# Tuning a minibinder against a baculovirus dUTP diphosphatase

The target is dUTP diphosphatase from an Alphabaculovirus, an enzyme that hydrolyses dUTP to dUMP. The binding site spans several strands and neighbouring loops, mixing hydrophobic and charged side chains.

Target sequence, possibly one domain of the protein: MTIKMNTLKFTKSPNGYTPRMATAGAAGYDLYTPVDFIIKPGRQIIIDTEVSIQLPEGTYAQIASRSGNAVKYEVVVLAGVIDNDYRGSIKVLLRNLGKKNRQFQRGDRIAQLIINNYYKFSWEQVDELCDTDRGEQGFGSTGQ

Starting minibinder, 93 residues: GYYEYFDIEKEFIKRVKNEPDEFLKRLREAPMSERARKYLVRKAKKAIKDYEKAKAKGLSEEELDKFLQDALLEILSGPGAESFLDFMLSLAQ

Folding the sequences together gives this model.
């Protein structure tokens, strides 16, 4: 019986922080700012995390808001999608939706990175869809 | 210290309003994957065309800015978003 973790190749500058899962089973990995910054009310800033990743085949990544930042500081992530073949450093676009300046220090968590599988489908038009009654009930109901 | 790096919204609006042809030219030349380039050029061309139509219809400057803000968010919500951020940052230099 073998348990194997998938490996995500990455690079970072000396000032960058390795993304880390906040808790076991969490969907995302925290992204950190390598610099101090302030976002004025209604304004936005792009933070270069100085981290680059090599996504496995069949995956893409999404940068998402941390709920704590959204609730407490009213700071949200506006972009982005990281395509499978992107090798540049990960940038986080943040916007202050609140009415106060919001200050972040080097090493603060500013976003989360979520790695997703994706599936490609051909679209088949049909006249009707299958019934959803997955009953294993009743003798003779599946008869054959 | 504290600092702001770059206002992508103001830069995008400025470039689309004042130098749309040069903006497209530089976008076509920017280093990125061909998939990202094709998508981003198509979206940028659409934003410019739709902006020009909105301007011709007499929308106010505030309405035109909002329109371009929405176009930028659409671009940033799709494929090539990180490549587009890189491109926009390159324009500030």
């Amino acid at each position: 019986m073998t348990i194997k973790m998938n490996t995500l190749k990455f690079t970072k500058s000396p000032n960058g922080y390795t993304p880390r899962m906040a808790t076991a089973g969490a969907a995302g990995y925290d992204l950190y700012t390598p610099v101090d910054f302030i976002i004025k009310p209604g304004r936005q800033i792009i933070i270069d995390t100085e981290v680059s990743i090599q996504l496995p085949e069949g995956t893409y990544a999404q940068i998402a808001s941390r709920s704590g930042n959204a609730v407490k500081y009213e700071v949200v992530v506006l972009a982005g999608v990281i395509d499978n073949d992107y090798r540049g450093s990960i940038k986080v676009l943040l916007r202050n939706l609140g009415k106060k300046n919001r200050q972040f220090q080097r090493g603060d968590r500013i976003a989360q990175l979520i790695i997703n599988n994706y599936y490609k489908f051909s679209w088949e038009q049909v006249d009707e869809l299958c019934d959803t009654d997955r009953g294993e009930q009743g003798f003779g109901s599946t008869g054959q | 210290g504290y600092y702001e790096y770059f206002d992508i919204e103001k830069e995008f609006i400025k470039r689309v309003k004042n130098e749309p042809d040069e903006f497209l030219k530089r976008l076509r030349e920017a280093p990125m994957s061909e998939r990202a380039r094709k998508y981003l050029v198509r979206k940028a061309k659409k934003a410019i065309k739709d902006y020009e139509k909105a301007k011709a219809k007499g929308l106010s400057e505030e309405e035109l800015d909002k329109f371009l803000q929405d176009a930028l968010l659409e671009i940033l919500s799709g494929p090539g978003a990180e490549s587009f951020l890189d491109f926009m940052l390159s324009l500030a230099q």

Every structure here, and every gain, loss or lack of change in binding, is computed rather than measured. Each mutant is made from, and compared with, the baseline: the best design so far.

## F6E

Problem: Binder Phe6, in helix 1, packs against target Ile46. What does a glutamate do here?

Solution: Predicted binding is improved, and F6E enters the baseline. Glu6 forms a salt bridge with target Arg43, replacing the one from binder Asp7, and the pose shifts. Binder Gly1 gains a backbone hydrogen bond with target Asp48, and binder Tyr2 meets target Phe37 and Ile45, while binder Tyr3 and Tyr5 leave target Val35 and Ile45, respectively. The benefit may come from this whole rearrangement.

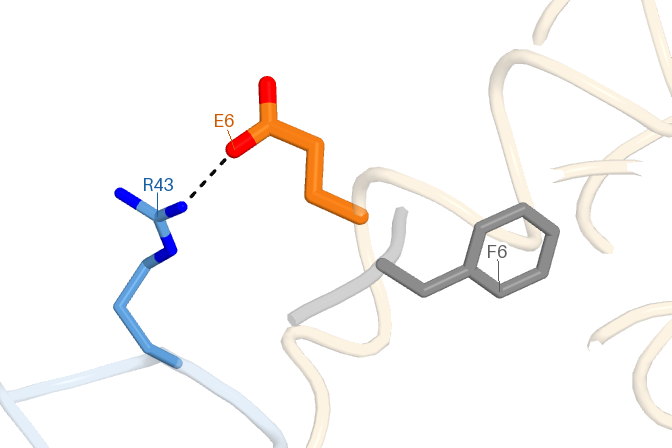
F6E near target Arg43, with the old binder laid onto the new pose (old side chain gray, new orange, target residues blue). Each close-up shows one of several predicted models, with close polar atoms joined by dashes; the text goes by what most predictions agree on, which may be fewer bonds.

## S77R

Problem: Binder Ser77, in helix 4, grazes target Ala79 and Val81. How does a long, positive arginine fare?

Solution: The mutation is predicted to be beneficial and is kept. Arg77 makes only slight contact with target Leu78 and Val81, which does not explain the gain.

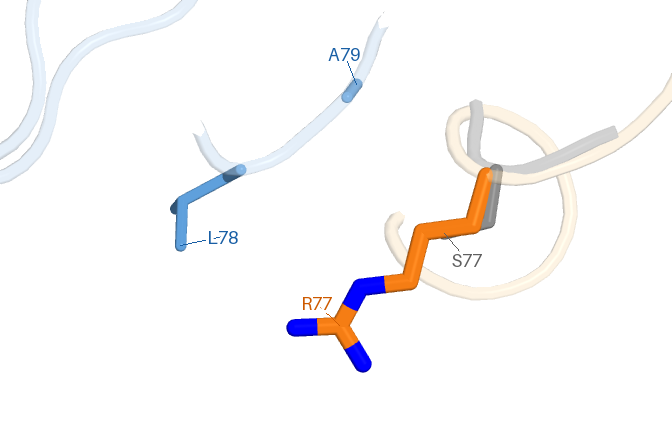
S77R beside target Leu78 and Ala79.

## S33F

Problem: Binder Ser33, in a loop, rests against target Asp85 and hydrogen-bonds to it. What follows from a change to phenylalanine?

Solution: This mutant is expected to be a weaker binder and is set aside. Phe33 still touches Asp85, without the hydrogen bond. A bulky nonpolar ring is probably a poor neighbour for the carboxylate.

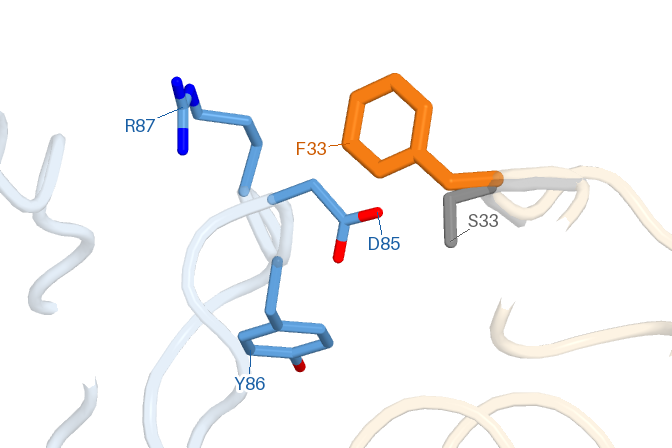
S33F with target Asp85, Tyr86 and Arg87.

## R35K

Problem: Binder Arg35, in helix 3, forms a salt bridge with target Asp85. What happens when lysine carries the charge?

Solution: Predicted binding is about unchanged, and Arg35 stays. Lys35 only brushes Asp85, while binder Arg77 gains a hydrogen bond to the backbone of target Leu78. The bridge may matter little, or the new bond may offset its loss.

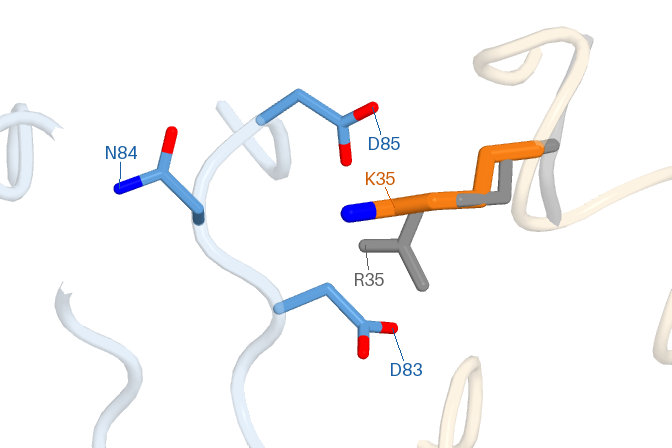
R35K with target Asp83, Asn84 and Asp85.

## L89V

Problem: Binder Leu89, in helix 5, lies against target Lys91. What is the effect of the shorter valine?

Solution: The mutation is predicted to be harmful and is dropped. Val89 has no lasting contact with the target. The stem of a lysine offers a hydrophobic surface, which valine is probably too short to reach.

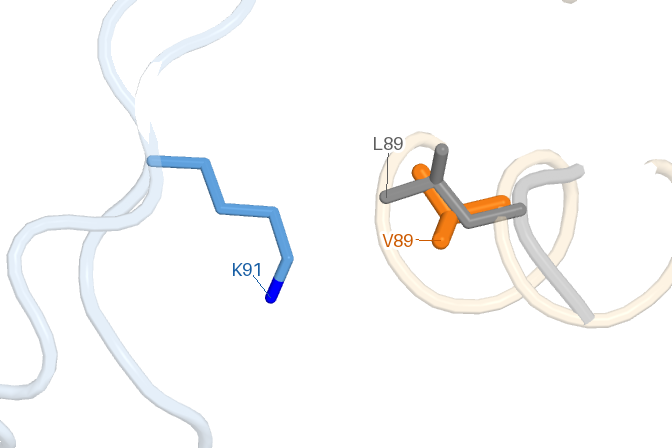
L89V beside target Lys91.

## D86E

Problem: Binder Asp86, in helix 5, forms a salt bridge with target Lys91, and both packs against and hydrogen-bonds to target Tyr86. Does an extra methylene matter?

Solution: Predicted binding is reduced, so Asp86 stays. Glu86 keeps the salt bridge but loses both interactions with Tyr86. Aspartate's length seems to let one carboxylate serve both partners.

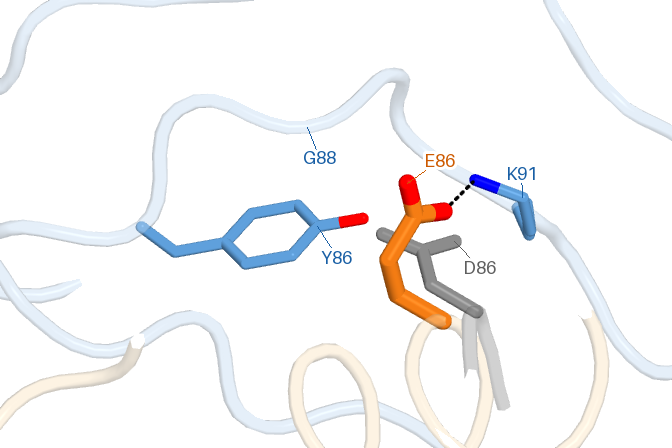
D86E with target Tyr86, Gly88 and Lys91.

## E6I and A81I

Problem: Binder Glu6 pairs with target Arg43, and binder Ala81, in helix 5, grazes target Val81. What if both become isoleucine?

Solution: The pair is predicted to be strongly deleterious and is discarded. The binder can no longer be placed reliably on the target. Loss of the salt bridge, crowding at position 81 or both could be responsible.

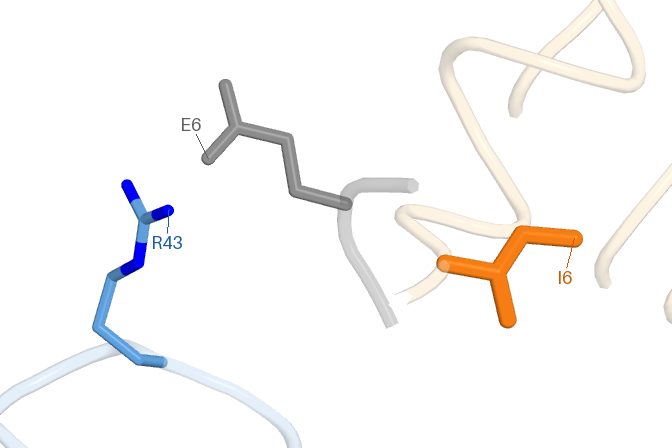
E6I near target Arg43, with the mutant laid onto the earlier design's pose.

## E82Q

Problem: Binder Glu82, in helix 5, packs against target Tyr86 and Lys91 and hydrogen-bonds to the latter's backbone. How does an uncharged glutamine compare?

Solution: The mutant is expected to be a stronger binder and becomes the baseline. Gln82 keeps those contacts and adds packing against target Ile82. A neutral amide is probably easier than a carboxylate to bury in this partly hydrophobic spot.

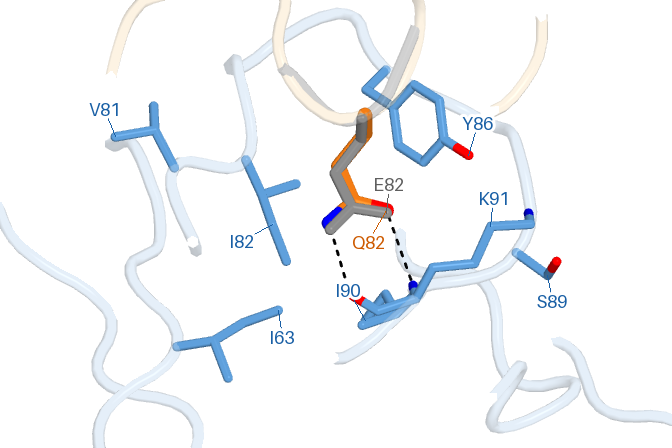
E82Q among target residues including Ile82, Tyr86 and Lys91.

## Y3M

Problem: Binder Tyr3, in strand 1, meets target Ile46 through side-chain packing and a backbone-to-backbone hydrogen bond. What does methionine change?

Solution: Predicted binding is reduced, and Tyr3 is retained. Met3 keeps the backbone bond but loses the packing, suggesting that the broad ring covers Ile46 better. New contacts from binder Glu4 to target Arg43 and binder Ile8 to target Ile46 apparently fail to compensate.

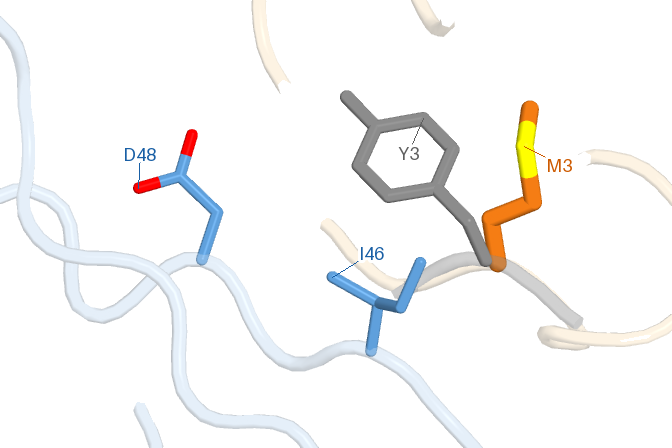
Y3M with target Ile46 and Asp48.

## S33A

Problem: Binder Ser33 touches and hydrogen-bonds to target Asp85. What happens when alanine removes just its hydroxyl?

Solution: The mutation is predicted to be neutral and is not adopted. Ala33 touches Asp85 without the bond, and binder Leu85 gains packing against target Lys91. Since alanine and phenylalanine both lose the bond, the S33F penalty more likely reflects bulk.

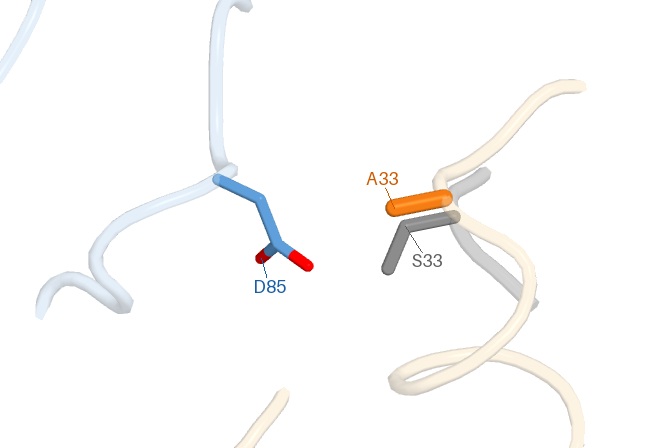
S33A beside target Asp85.

## S83A

Problem: Binder Ser83, in helix 5, lightly contacts target Tyr86. How does alanine fare?

Solution: The change is predicted to be harmless but brings no gain, so the baseline stands. Ala83 likewise skims Tyr86, and binder Leu85 settles against target Lys91. The serine hydroxyl appears to contribute little.

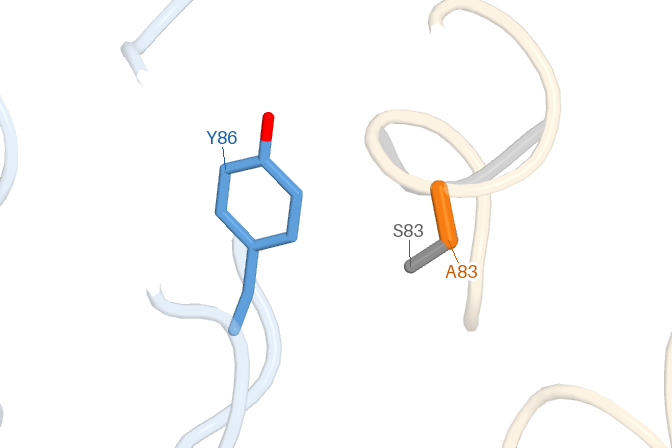
S83A beside target Tyr86.

## L76Y

Problem: Binder Leu76, in helix 4, brushes target Ala79, Gly80 and Leu93. What does a larger tyrosine do?

Solution: This mutant is expected to be a weaker binder and is not kept. Tyr76 retains only a glancing contact with Ala79, although binder Leu85 gains packing against target Lys91. The rigid ring may fit less well, but such light contacts give no firm explanation.

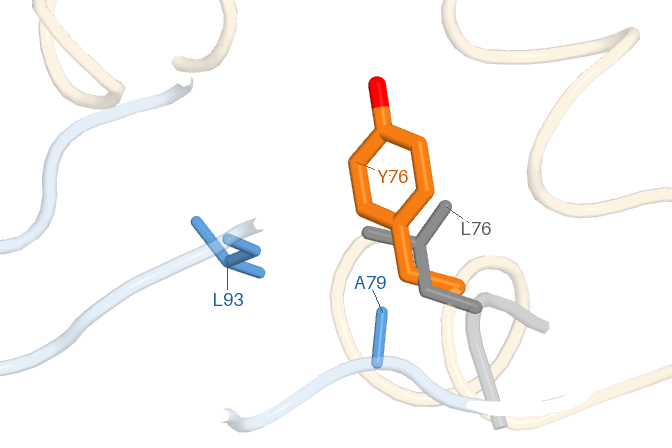
L76Y with target Ala79 and Leu93.

## Y5S

Problem: Binder Tyr5, in helix 1, packs against target Gln44, Ile46 and Leu93 and shares a backbone hydrogen bond with Gln44. What results from a small, polar serine?

Solution: Predicted binding is greatly reduced, so Tyr5 stays. Ser5 keeps its contacts with Gln44 and adds hydrogen bonds there, but leaves Ile46 and Leu93. Binder Tyr3 and Leu89 also lose their packing against target Ile46 and Lys91, respectively. The ring probably provides a hydrophobic anchor that extra hydrogen bonds cannot replace.

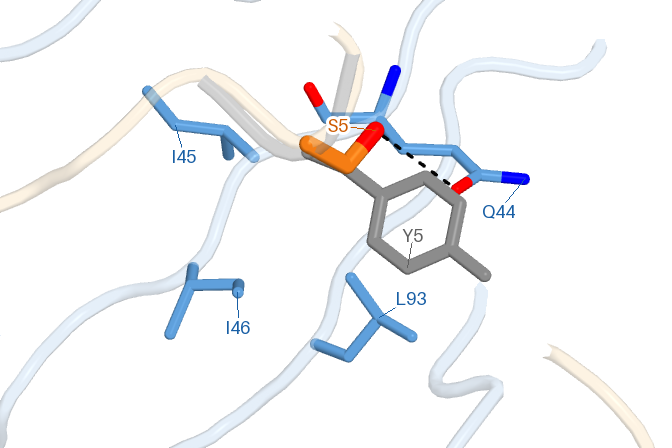
Y5S with target Gln44, Ile45, Ile46 and Leu93.

## L76Y and L85K

Problem: Binder Leu76 grazes target Ala79, Gly80 and Leu93, while binder Leu85, in helix 5, grazes target Ile46 and Lys91. What if they become tyrosine and lysine?

Solution: The combination is predicted to be very harmful and is dropped. Tyr76 skims Ala79 and Leu93, Lys85 lies against Lys91, and binder Gly1 loses a hydrogen bond to target Glu50. L76Y alone costs less, so L85K probably adds to the damage by bringing positive charges together.

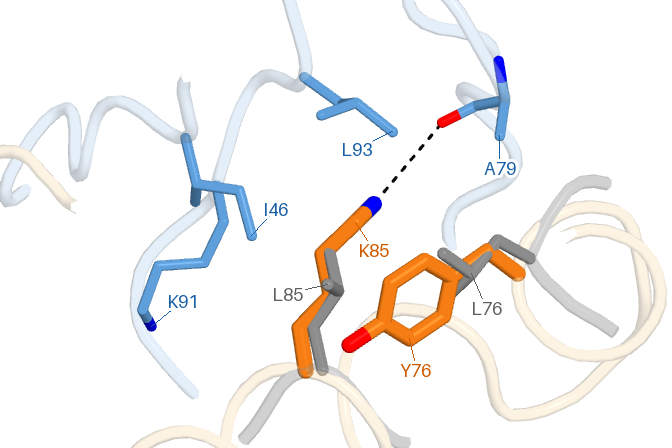
L85K and L76Y with target Ile46, Ala79, Lys91 and Leu93.

## Q82T and L89W

Problem: Binder Gln82 contacts target Ile82, Tyr86 and Lys91, hydrogen-bonding to that lysine's backbone, and binder Leu89 rests on the same lysine. How do threonine and tryptophan fare in their places?

Solution: The mutant is expected to be a much weaker binder and is discarded. No dependable binding arrangement emerges. Threonine may be too short or tryptophan too large, but their effects cannot be separated.

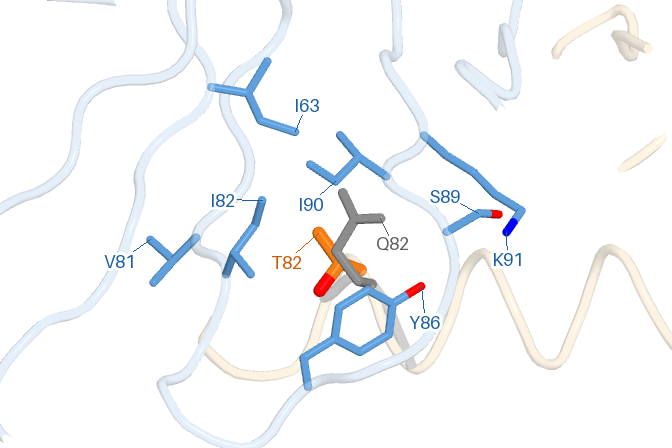
Q82T among target residues including Ile82, Tyr86 and Lys91.

## Y2F

Problem: Binder Tyr2, in strand 1, covers target Val35, Phe37, Ile45 and Ile47. Does removing its hydroxyl matter?

Solution: Predicted binding is essentially unchanged, and Tyr2 remains. Phe2 packs against just Val35 and Ile45, so an aromatic ring on this part of the hydrophobic patch seems sufficient.

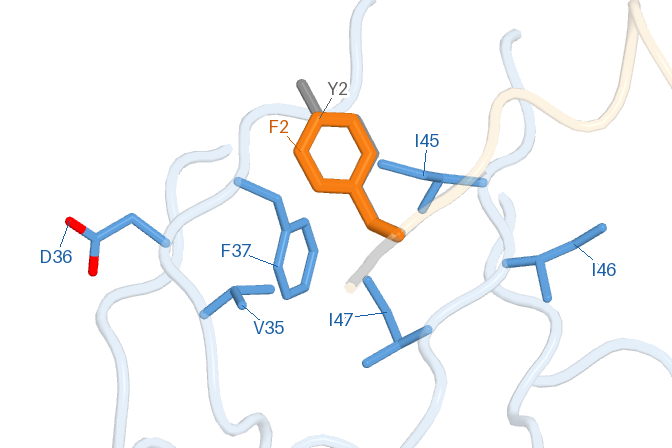
Y2F with target residues including Val35, Phe37, Ile45 and Ile47.

## I8V and S83Y

Problem: Binder Ile8, in helix 1, lightly touches target Ile46, and binder Ser83 lightly touches target Tyr86. What comes of shrinking the first to valine and enlarging the second to tyrosine?

Solution: Together they are predicted to be helpful, and both join the baseline. Val8 packs against Ile46, while Tyr83 lies against Tyr86 and hydrogen-bonds to the side chain and backbone of target Asp85. Binder Leu73 and Leu85 gain packing against target Leu78 and Lys91, respectively. Tyrosine's reach plausibly contributes, but neither mutation can be credited alone.

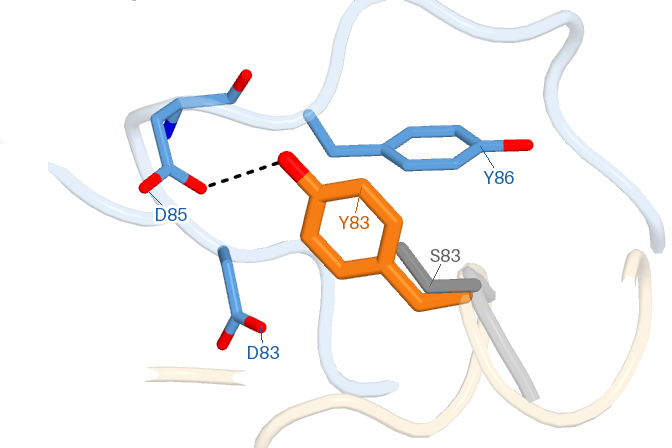
S83Y with target Asp83, Asp85 and Tyr86.

## L89A

Problem: Binder Leu89 still rests against target Lys91. What is the effect of trimming it to alanine?

Solution: Predicted binding is sharply reduced, so Leu89 stays. Ala89 makes no persistent target contact, and binder Leu73 leaves target Leu78, although binder Tyr2 gains target Ile47. As with valine, insufficient reach is the likely cause.

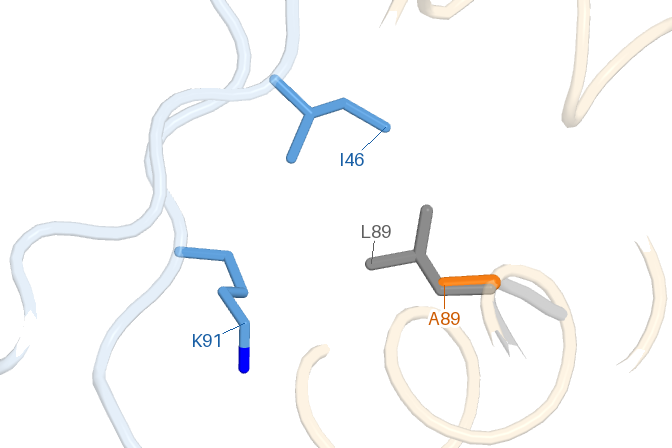
L89A with target Ile46 and Lys91.

## S33F

Problem: In the current baseline, binder Ser33 and Tyr83 both hydrogen-bond to target Asp85. How does phenylalanine at position 33 fare in this setting?

Solution: It is again predicted to be deleterious and is left out. Phe33 trades the hydrogen bond for packing against Asp85, and binder Leu73 loses its packing against target Leu78. Bulk remains the likelier problem, given alanine's earlier neutral result.

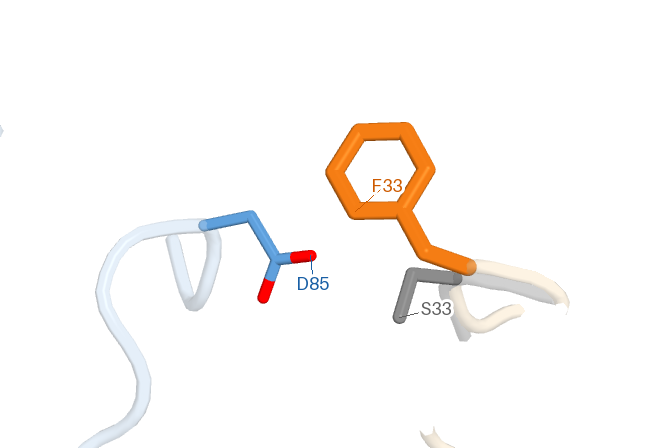
S33F beside target Asp85.

## What this target wants from a binder

The best design carries F6E, I8V, S77R, E82Q and S83Y. It is expected to be a much stronger binder than the start, and its interface is modelled with confidence.

Final sequence: GYYEYEDVEKEFIKRVKNEPDEFLKRLREAPMSERARKYLVRKAKKAIKDYEKAKAKGLSEEELDKFLQDALLEILRGPGAQYFLDFMLSLAQ

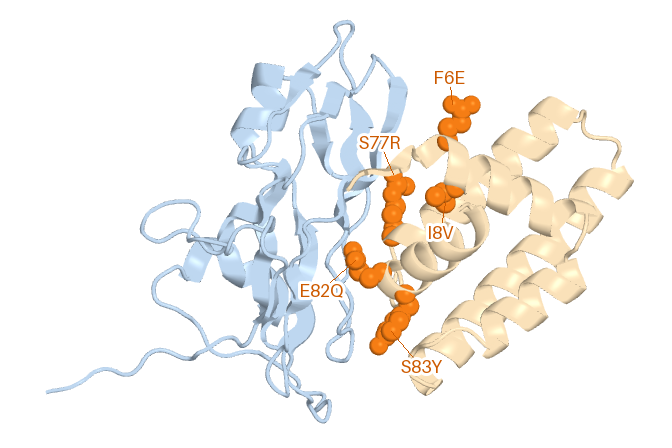
The final complex, with the target pale blue, the binder pale orange and side chains that differ from the start as orange spheres.

The predictions favor two main contact regions. In the first, the binder's N-terminus forms backbone hydrogen bonds with target Gln44, Ile46 and Asp48. Aromatic rings cover the hydrophobic surface alongside: tyrosine or phenylalanine at binder position 2, and tyrosine at 3 and especially 5. Glutamate is favored at position 6, opposite target Arg43.

In the second, binder helix 5 engages target Tyr86 and Lys91. Here the predictions favor a neutral glutamine at binder position 82, a short acidic aspartate at 86 and leucine's reach at 89. Binder Tyr83 and Val8 are favored as a pair. In helix 4, Arg77 is favored for reasons that remain unclear.

The predictions disfavor shortening binder residues 5 or 89, lengthening Asp86, placing large rings at 33 or 76 and, probably, putting a positive charge at 85 beside target Lys91. By contrast, the polar bonds from binder Ser33 and Arg35 to target Asp85 each appear dispensable.